Mutating an antibody Fv against a bacterial hexapeptide-repeat transferase

The target is a bacterial hexapeptide-repeat transferase, or possibly one domain of it: MKIQNNVSVYQGVTIEDEVFVGPSAVFTNDFRPRAQNPDWTITPTLVRRGASIGANATLVCGIEVGEYAMIAAGSVVTKDVQPYQLVAGNPARPKGWVDEKGEVVSRDVDTPPQRG

The starting binder is an antibody Fv: VH: EVQLVESGGGLVKPGGSLRLSCAASGFTISNDFMHWVRQTPEKRLEWVATIRQYSGRTYFPDSVKGRFTISRDNAKNSLYLQMNSLRAEDTAVYYCAREGDDLVEYDLLVMDVWGQGTTVTVSS VL: DIVMTQTPLSLSVTPGQPASISCKSSQRLLPRGDLTGVNWYLQKPGQSPQLLIYYASKRFSGVPDRFSGSGSGTDFTLKISRVEAEDVGVYYCMQAQQLPLTFGGGTKVEIK

Co-folded model of the target and the binder:
């Protein structure tokens, strides 16, 4: 099933098309928990096209998830994720690289594979 | 060794434009947050611009938003600040600065390498 | 905007004596995880700023252990346990909790 929503579901989070969001994934939504402050600034969280967010993953407010990146289930993501990067753990760290179908194509975490 | 070298500063009349350059060596500029920070004649430090790691989204304070743009050229490993509609209050030494990728947690930015600066004077 | 207020504006220190610099934010800086986005920079005469302390309390690589940072909420402190001649310059705090990024006004440290 294709997700066609590329507009934020709630304030401070934008989710582009073809993003998969697993069950019980959590977006933390405020560095400043003052809902009554009309002047407060939220750093936007952006999830790029085709990214996959595993079940029970937690994404810290304000990060960017690159296109077709893959966040393993149960991960706690505290910094940006590169396009096509596979990350896992708490805190999440690079584990390799995937293709647009989510298949692992490299486990050399330091070298993004050529796309061609 | 990680190094940043700014250039392109000079004397400009109000309303004019300048383009500052920052040449990076010892690291790949496209993977890191990069910043411009200026130091006024009164020695105050003011943040001017940020370009985000990977995606390249850009951020500016209200004082320069709409007048300044920040960009990078991966082939030249260089950062740029295009300054338009310059005003006297833009007179400063302009530094470029790097954010190391292993220092970025929770979007808490840290400027770990600074260039030597280039002077911009806006005067009639 | 978060205003960072440094005190004192200048400090004249006998070599080998301690120094303490205060930085106060106009609003509380709540930790993210266990990290607070307050950084300290030193600008030596004729040089660009250099990083000393990040996340309020972490010493940057190569910084002598006589430098330490602490604080939470609105109150942050940089301490130099024994000031040396090479420590002269202007010290700036910076908050990185939210945009716009803002610096303190600076504290000049001199040897008397």
């Amino acid at each position: 099933m294709k997700i066609q929503n590329n507009v934020s579901v709630y304030q401070g989070v934008t989710i582009e098309d073809e993003v998969f969001v697993g069950p019980s994934a959590v977006f933390t939504n405020d560095f400043r928990p003052r809902a009554q402050n009309p002047d407060w600034t939220i750093t936007p969280t952006l999830v790029r096209r085709g990214a996959s967010i595993g079940a029970n993953a937690t994404l810290v407010c304000g990060i960017e998830v690159g296109e077709y990146a893959m966040i393993a289930a149960g991960s706690v993501v505290t910094k940006d994720v590169q396009p096509y990067q596979l990350v896992a753990g708490n805190p999440a760290r690079p584990k390799g690289w995937v293709d647009e179908k989510g298949e692992v194509v490299s486990r050399d975490v330091d070298t993004p594979p050529q796309r061609g | 060794e990680v190094q940043l070298v700014e250039s392109g500063g000079g004397l400009v009349k109000p309303g004019g434009s300048l383009r500052l350059s920052c040449a990076a060596s010892g690291f790949t500029i496209s993977n890191d947050f990069m910043h411009w920070v200026r130091q006024t004649p009164e020695k105050r430090l003011e943040w001017v611009a940020t370009i985000r790691q990977y995606s390249g989204r850009t951020y500016f304070p209200d004082s320069v938003k709409g007048r300044f743009t920040i960009s990078r050229d991966n082939a030249k490993n260089s950062l740029y600040l295009q300054m338009n509609s310059l005003r006297a209050e833009d007179t400063a030494v302009y530094y470029c600065a790097r954010e190391g990728d292993d220092l970025v947690e929770y979007d808490l930015l840290v400027m770990d390498v600074w260039g030597q600066g280039t002077t911009v004077t806006v005067s009639s | 905007d978060i205003v960072m207020t440094q005190t004192p504006l200048s400090l004249s220190v006998t070599p080998g004596q301690p120094a303490s610099i205060s930085c106060k934010s106009s609003q509380r800086l709540l930790p993210r995880g266990d990290l607070t986005g307050v950084n300290w920079y030193l600008q030596k005469p004729g040089q660009s700023p250099q990083l000393l302390i990040y996340y309020a309390s972490k010493r940057f690589s190569g910084v002598p252990d006589r430098f330490s940072g602490s604080g939470s909420g609105t109150d942050f402190t940089l301490k130099i346990s024994r000031v040396e001649a090479e420590d002269v310059g202007v010290y700036y705090c910076m908050q990185a909790q939210q945009l716009p990024l803002t610096f303190g006004g600076g504290t000049k440290v001199e040897i008397k």

Binder residues are marked HC (heavy chain) or LC (light chain) and numbered sequentially along each chain. At the site, the second HC binding loop meets the acidic target residues Glu64 and Asp80, while the third reaches target Val60, Thr78, Lys79 and Arg93. Every structure here is a computed model, and every binding outcome is predicted rather than measured. Each design is compared with the parent, the best design so far.

1. HC Asp102 grazes target Lys79, and LC Arg32 rests against target Phe31. Is HC D102G with LC R32S a gain-of-binding variant? Prediction: No, it loses a great deal of binding. No reliable complex emerges. Lost packing on the aromatic ring or a floppier HC loop could be responsible, but the two cannot be separated.

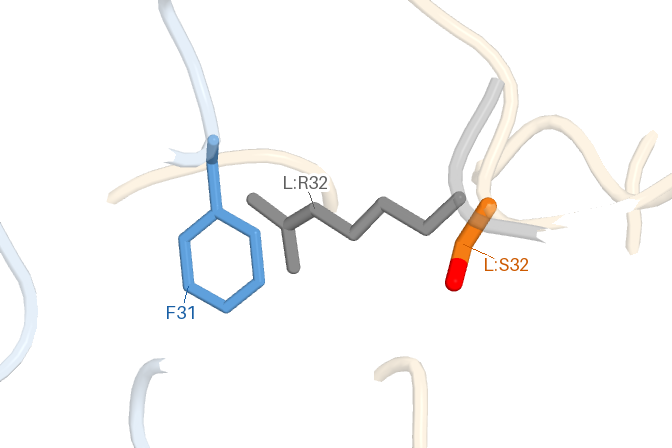
LC R32S is overlaid on the parent's pose near target Phe31, with the old side chain gray, the new one orange and the target blue. Each close-up shows one of several predicted models, with close polar atoms joined by dashes; the description keeps to bonds found in a majority of the models.

2. HC Gln53 lies against target Asp80 and hydrogen bonds to it. Would HC Q53D be preferred over the parent? Prediction: No, the parent binds far better. The variant's placement is uncertain, but aspartate probably turns a hydrogen bond into repulsion between two acids.

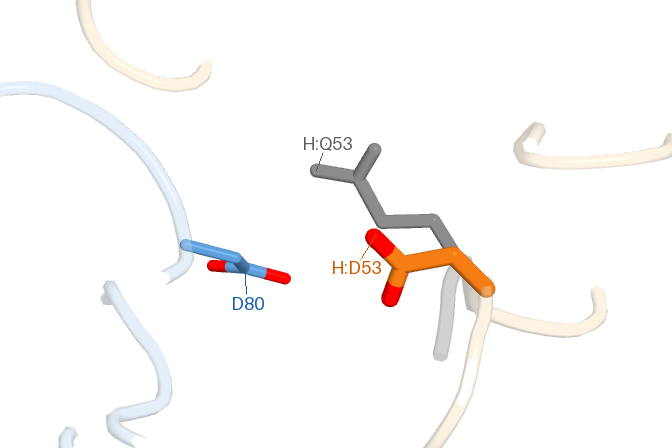
HC Q53D is overlaid on the parent's pose beside target Asp80.

3. HC Ser55 hydrogen bonds to target Glu64. How does HC S55G rate for binding? Prediction: Harmful, most likely. The model settles on no clear binding mode. Glycine has no hydroxyl to offer the glutamate, which plausibly explains the loss.

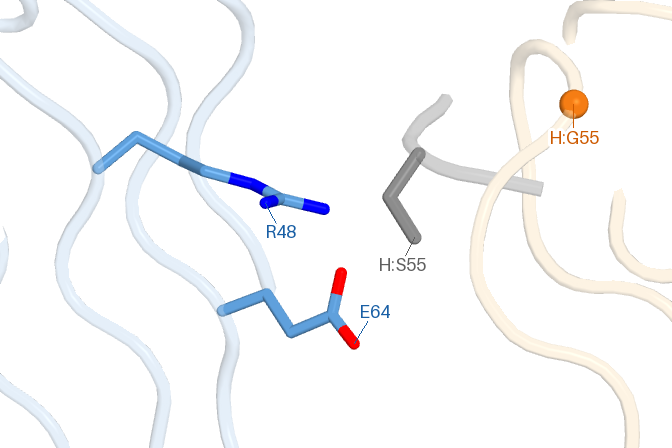
HC S55G is overlaid on the parent's pose near target Arg48 and Glu64.

4. HC Tyr54 covers target Asp80 and Gln82, while LC Arg32 contacts target Phe31. Does HC Y54P with LC R32N gain binding? Prediction: No, it loses heavily. The new contacts cannot be trusted. Proline removes a broad ring and may distort the loop, though this design also shares the loss of LC Arg32 with design 1.

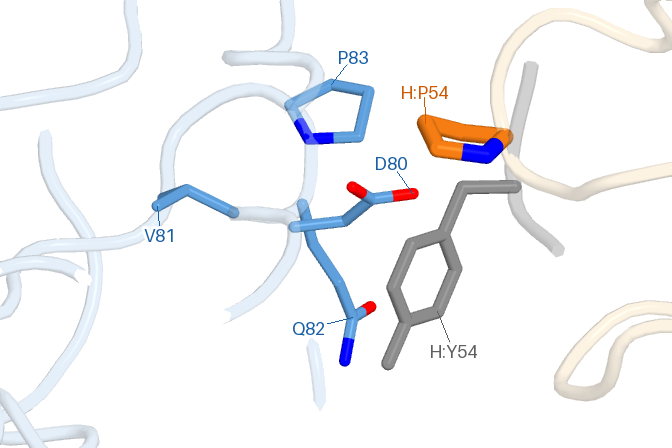
HC Y54P is overlaid on the parent's pose along target Asp80 to Pro83.

5. LC Gln98 has no consistent target contact. Would LC Q98K engage the target better than the parent? Prediction: No, the two bind about equally. The binder shifts, and the lysine skims target Asp39, Thr41 and Ile42. HC Tyr106 picks up target Phe31, and LC Arg32 meets target Trp40, apparently without net benefit.

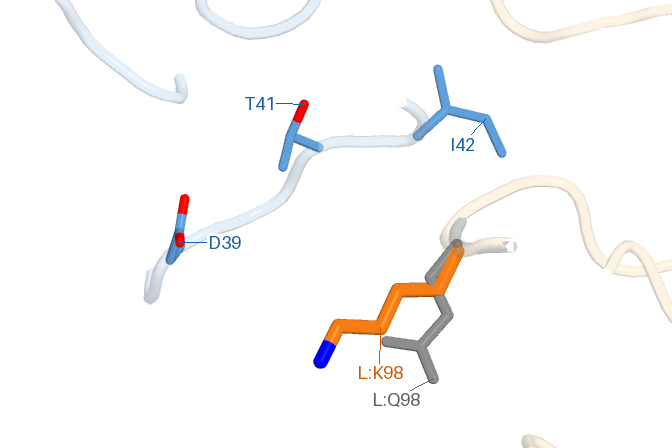
LC Q98K appears near target Asp39, Thr41 and Ile42, with the parent overlaid on the new pose.

6. HC Ser30, in the first binding loop, makes no lasting contact with the target. How does HC S30Y rate? Prediction: Beneficial, most likely, and this becomes the parent. The tyrosine just reaches target Gln82 and Pro83. Elsewhere, HC Asp107 settles against target Gly62, and HC Arg57 nears the similarly charged target Arg48. The larger ring may help by extending the interface edge.

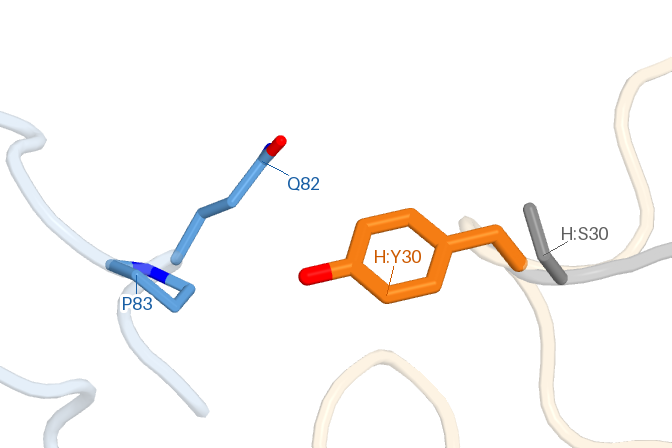
HC S30Y is shown with target Gln82 and Pro83.

7. HC Tyr30 brushes target Gln82 and Pro83, and HC Gln53 leans on target Asp80. Should HC Y30S with HC Q53R count as a gain? Prediction: No, it loses much of its binding. No convincing complex forms. The reversion undoes the previous improvement, and arginine may be too long for this spot despite its complementary charge.

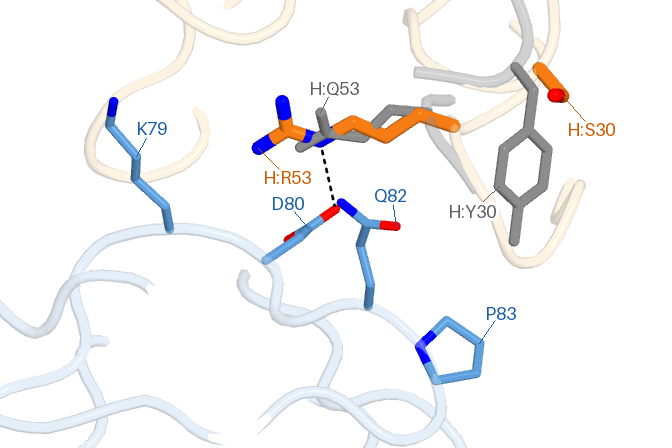
HC Q53R and Y30S are shown with target Lys79, Asp80, Gln82 and Pro83.

8. HC Tyr106 packs against target Val60 and Thr78, sharing a backbone hydrogen bond with the latter, and LC Gln98 grazes target Thr41. Is HC Y106F with LC Q98V preferable to the parent? Prediction: No, neither binds clearly better, so the parent stays. The phenylalanine keeps the packing and adds target Phe31, while the valine meets target Trp40. Hydrogen bonds rearrange, and HC Glu105 loses its salt bridge to target Arg93, so gains and losses may cancel.

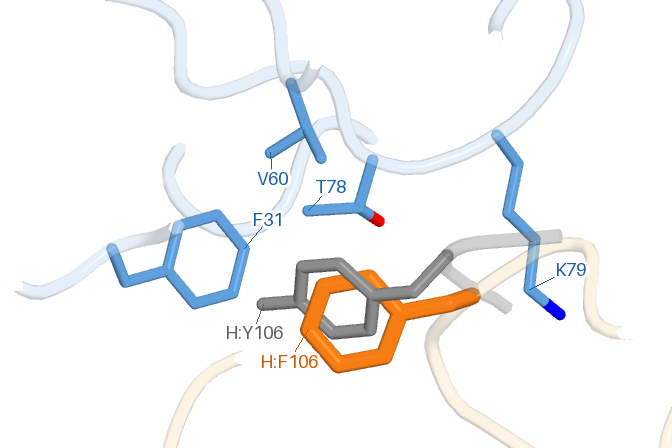
HC Y106F is shown with target Phe31, Val60, Thr78 and Lys79.

9. HC Tyr59 lightly contacts target Thr43 and Glu64. HC Asp107 sits on target Gly62, near the like charge of target Asp80. How does HC Y59R with HC D107F rate? Prediction: Most likely harmful. The arginine finds no stable partner, while the phenylalanine contacts target Phe31, Gly62, Ile63 and Asp80, and HC Glu105 gains a salt bridge to target Lys79. These richer contacts do not explain the loss.

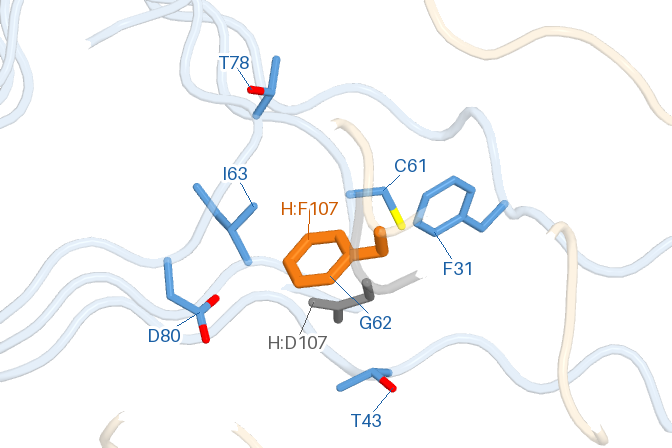
HC D107F is shown with target residues including Phe31, Gly62, Ile63 and Asp80.

10. HC Arg57 forms a salt bridge with target Glu64, close to target Arg48, while LC Leu99 has no regular contact. Is HC R57K with LC L99D a gain-of-binding variant? Prediction: No, binding falls sharply. The binder cannot be placed reliably. Lysine may not reproduce arginine's bonding geometry, or the new aspartate may unsettle the LC loop.

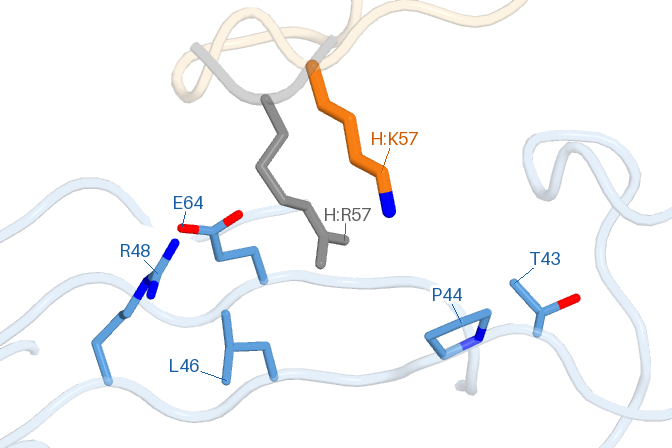
HC R57K is shown with target residues including Pro44, Arg48 and Glu64.

11. HC Phe33 only skims target Asp80, and HC Glu99 makes no persistent contact. Would HC F33W with HC E99T be preferred over the parent? Prediction: Yes, it binds better, and both mutations carry forward. Contacts at these positions stay much the same, though HC Tyr30 now packs against target Gln82. The benefit may be indirect, through loop support or less negative charge near an acidic patch.

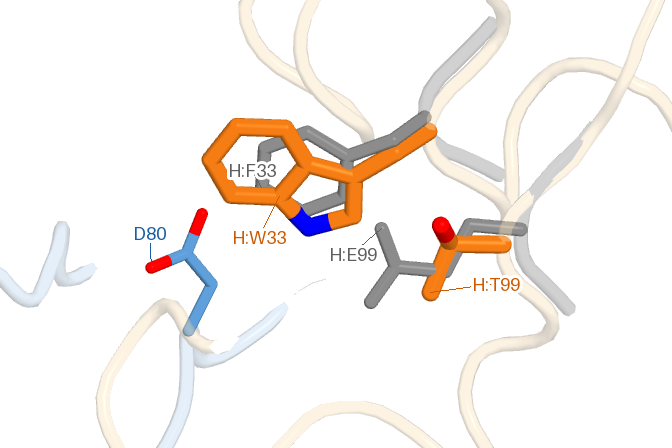
HC F33W and E99T are shown with target Asp80.

12. HC Tyr54 lies along target Asp80, Val81, Gln82 and Pro83, and HC Asp107 touches target Gly62 near target Asp80. How does HC Y54W with HC D107P rate? Prediction: Beneficial, most likely, making this the new parent. Tryptophan covers the same stretch and proline contacts target Gly62 and Ile63, although HC Tyr30 loses its packing against target Gln82. A broader ring, a stiffer loop and relief of charge repulsion could each contribute.

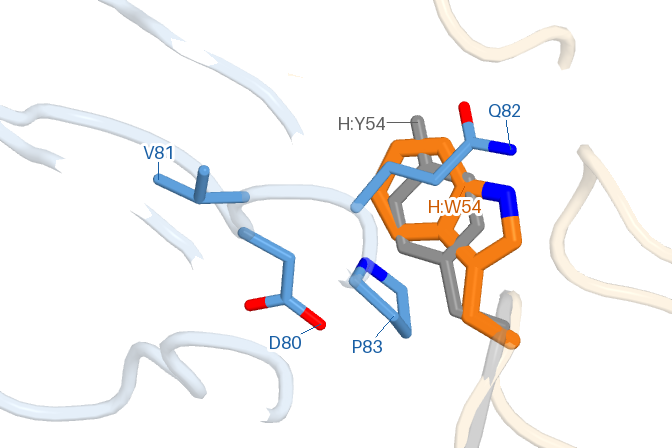
HC Y54W is shown along target Asp80 to Pro83.

13. HC Trp33 grazes target Asp80, and HC Pro107 nestles against target Gly62 and Ile63. Does HC W33Y with HC P107G gain binding? Prediction: No, it loses binding. Tyrosine keeps the light contact, but glycine holds onto nothing, and HC Gln53 no longer packs against target Asp80. Losing proline's shape and rigidity is a plausible cause, though the tyrosine may share the blame.

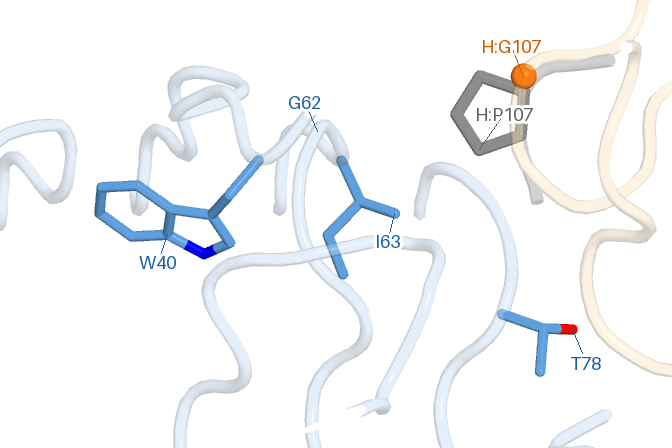
HC P107G is shown with target Trp40, Gly62, Ile63 and Thr78.

14. HC Ser55 still hydrogen bonds to target Glu64. Would HC S55T be preferred for engaging the target? Prediction: No, the parent binds far better. Threonine keeps the bond and presses against target Arg48 and Glu64, while the binder shifts, bringing HC Arg52 and HC Tyr59 onto target Thr43. Together with the glycine result, this suggests a position that needs a hydroxyl but has little room for an extra methyl.

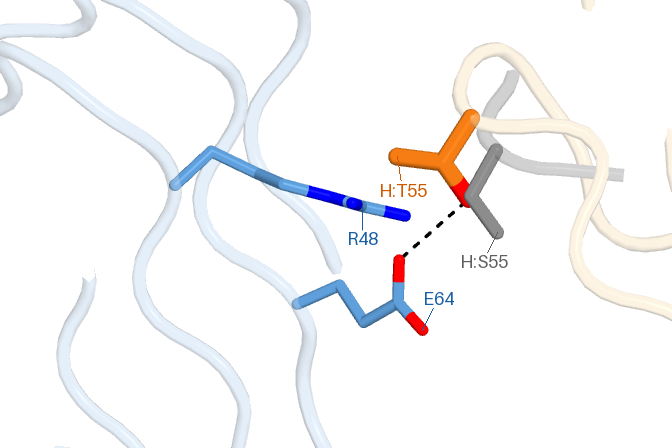
HC S55T is shown with target Arg48 and Glu64.

15. HC Trp33 lightly touches target Asp80, while HC Glu105 hydrogen bonds to target Thr78 and forms a salt bridge with target Arg93. How does HC W33I with HC E105V rate? Prediction: Very harmful, most likely. No dependable pose results. Valine can make neither polar interaction, and isoleucine may support the loops less well than an aromatic ring.

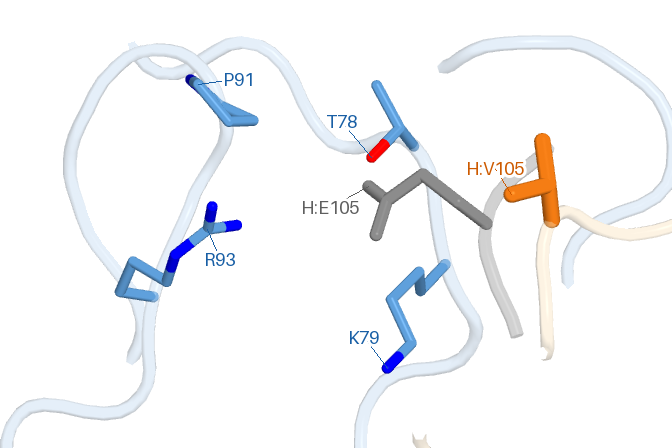
HC E105V is shown with target Thr78, Lys79, Pro91 and Arg93.

The best overall is design 12, which carries HC S30Y, F33W, Y54W, E99T and D107P and is predicted to bind far better than the start, in a confidently modeled complex: VH: EVQLVESGGGLVKPGGSLRLSCAASGFTIYNDWMHWVRQTPEKRLEWVATIRQWSGRTYFPDSVKGRFTISRDNAKNSLYLQMNSLRAEDTAVYYCARTGDDLVEYPLLVMDVWGQGTTVTVSS VL: DIVMTQTPLSLSVTPGQPASISCKSSQRLLPRGDLTGVNWYLQKPGQSPQLLIYYASKRFSGVPDRFSGSGSGTDFTLKISRVEAEDVGVYYCMQAQQLPLTFGGGTKVEIK

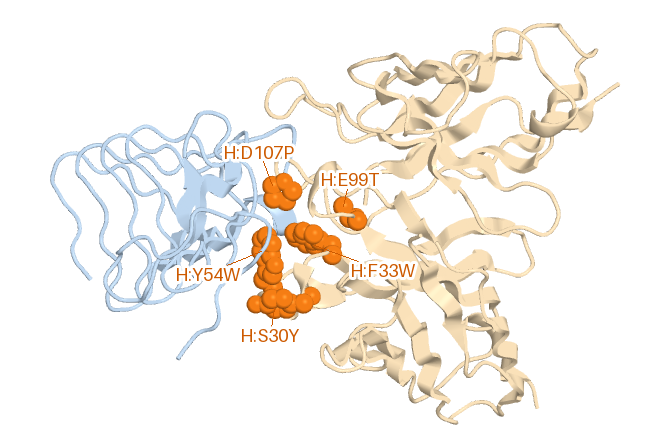
The final complex shows the target in pale blue and the binder in pale orange, with mutated side chains as orange spheres.

What does this target want from a binder? The predictions favor matched charges: HC Arg52 against target Glu64 and Asp80, HC Arg57 against target Glu64, and HC Asp101 and Glu105 against target Lys79 and Arg93, respectively. They also favor a neutral glutamine at HC 53 and a small serine at HC 55.

For packing, the models prefer a broad aromatic at HC 54 over target Asp80 to Pro83, a ring at HC 106 over target Val60 and Thr78, and proline at HC 107 against target Gly62 and Ile63. Tyrosine at HC 30 helps as a single mutation, whereas HC F33W with E99T, and HC Y54W with D107P, are supported only as pairs.

The predictions argue against an acid at HC 53 and against either glycine or threonine at HC 55. Paired mutations also suggest caution in replacing HC Arg57, HC Glu105 or LC Arg32. Extra contacts alone are a poor guide, since several designs add them without improving predicted binding.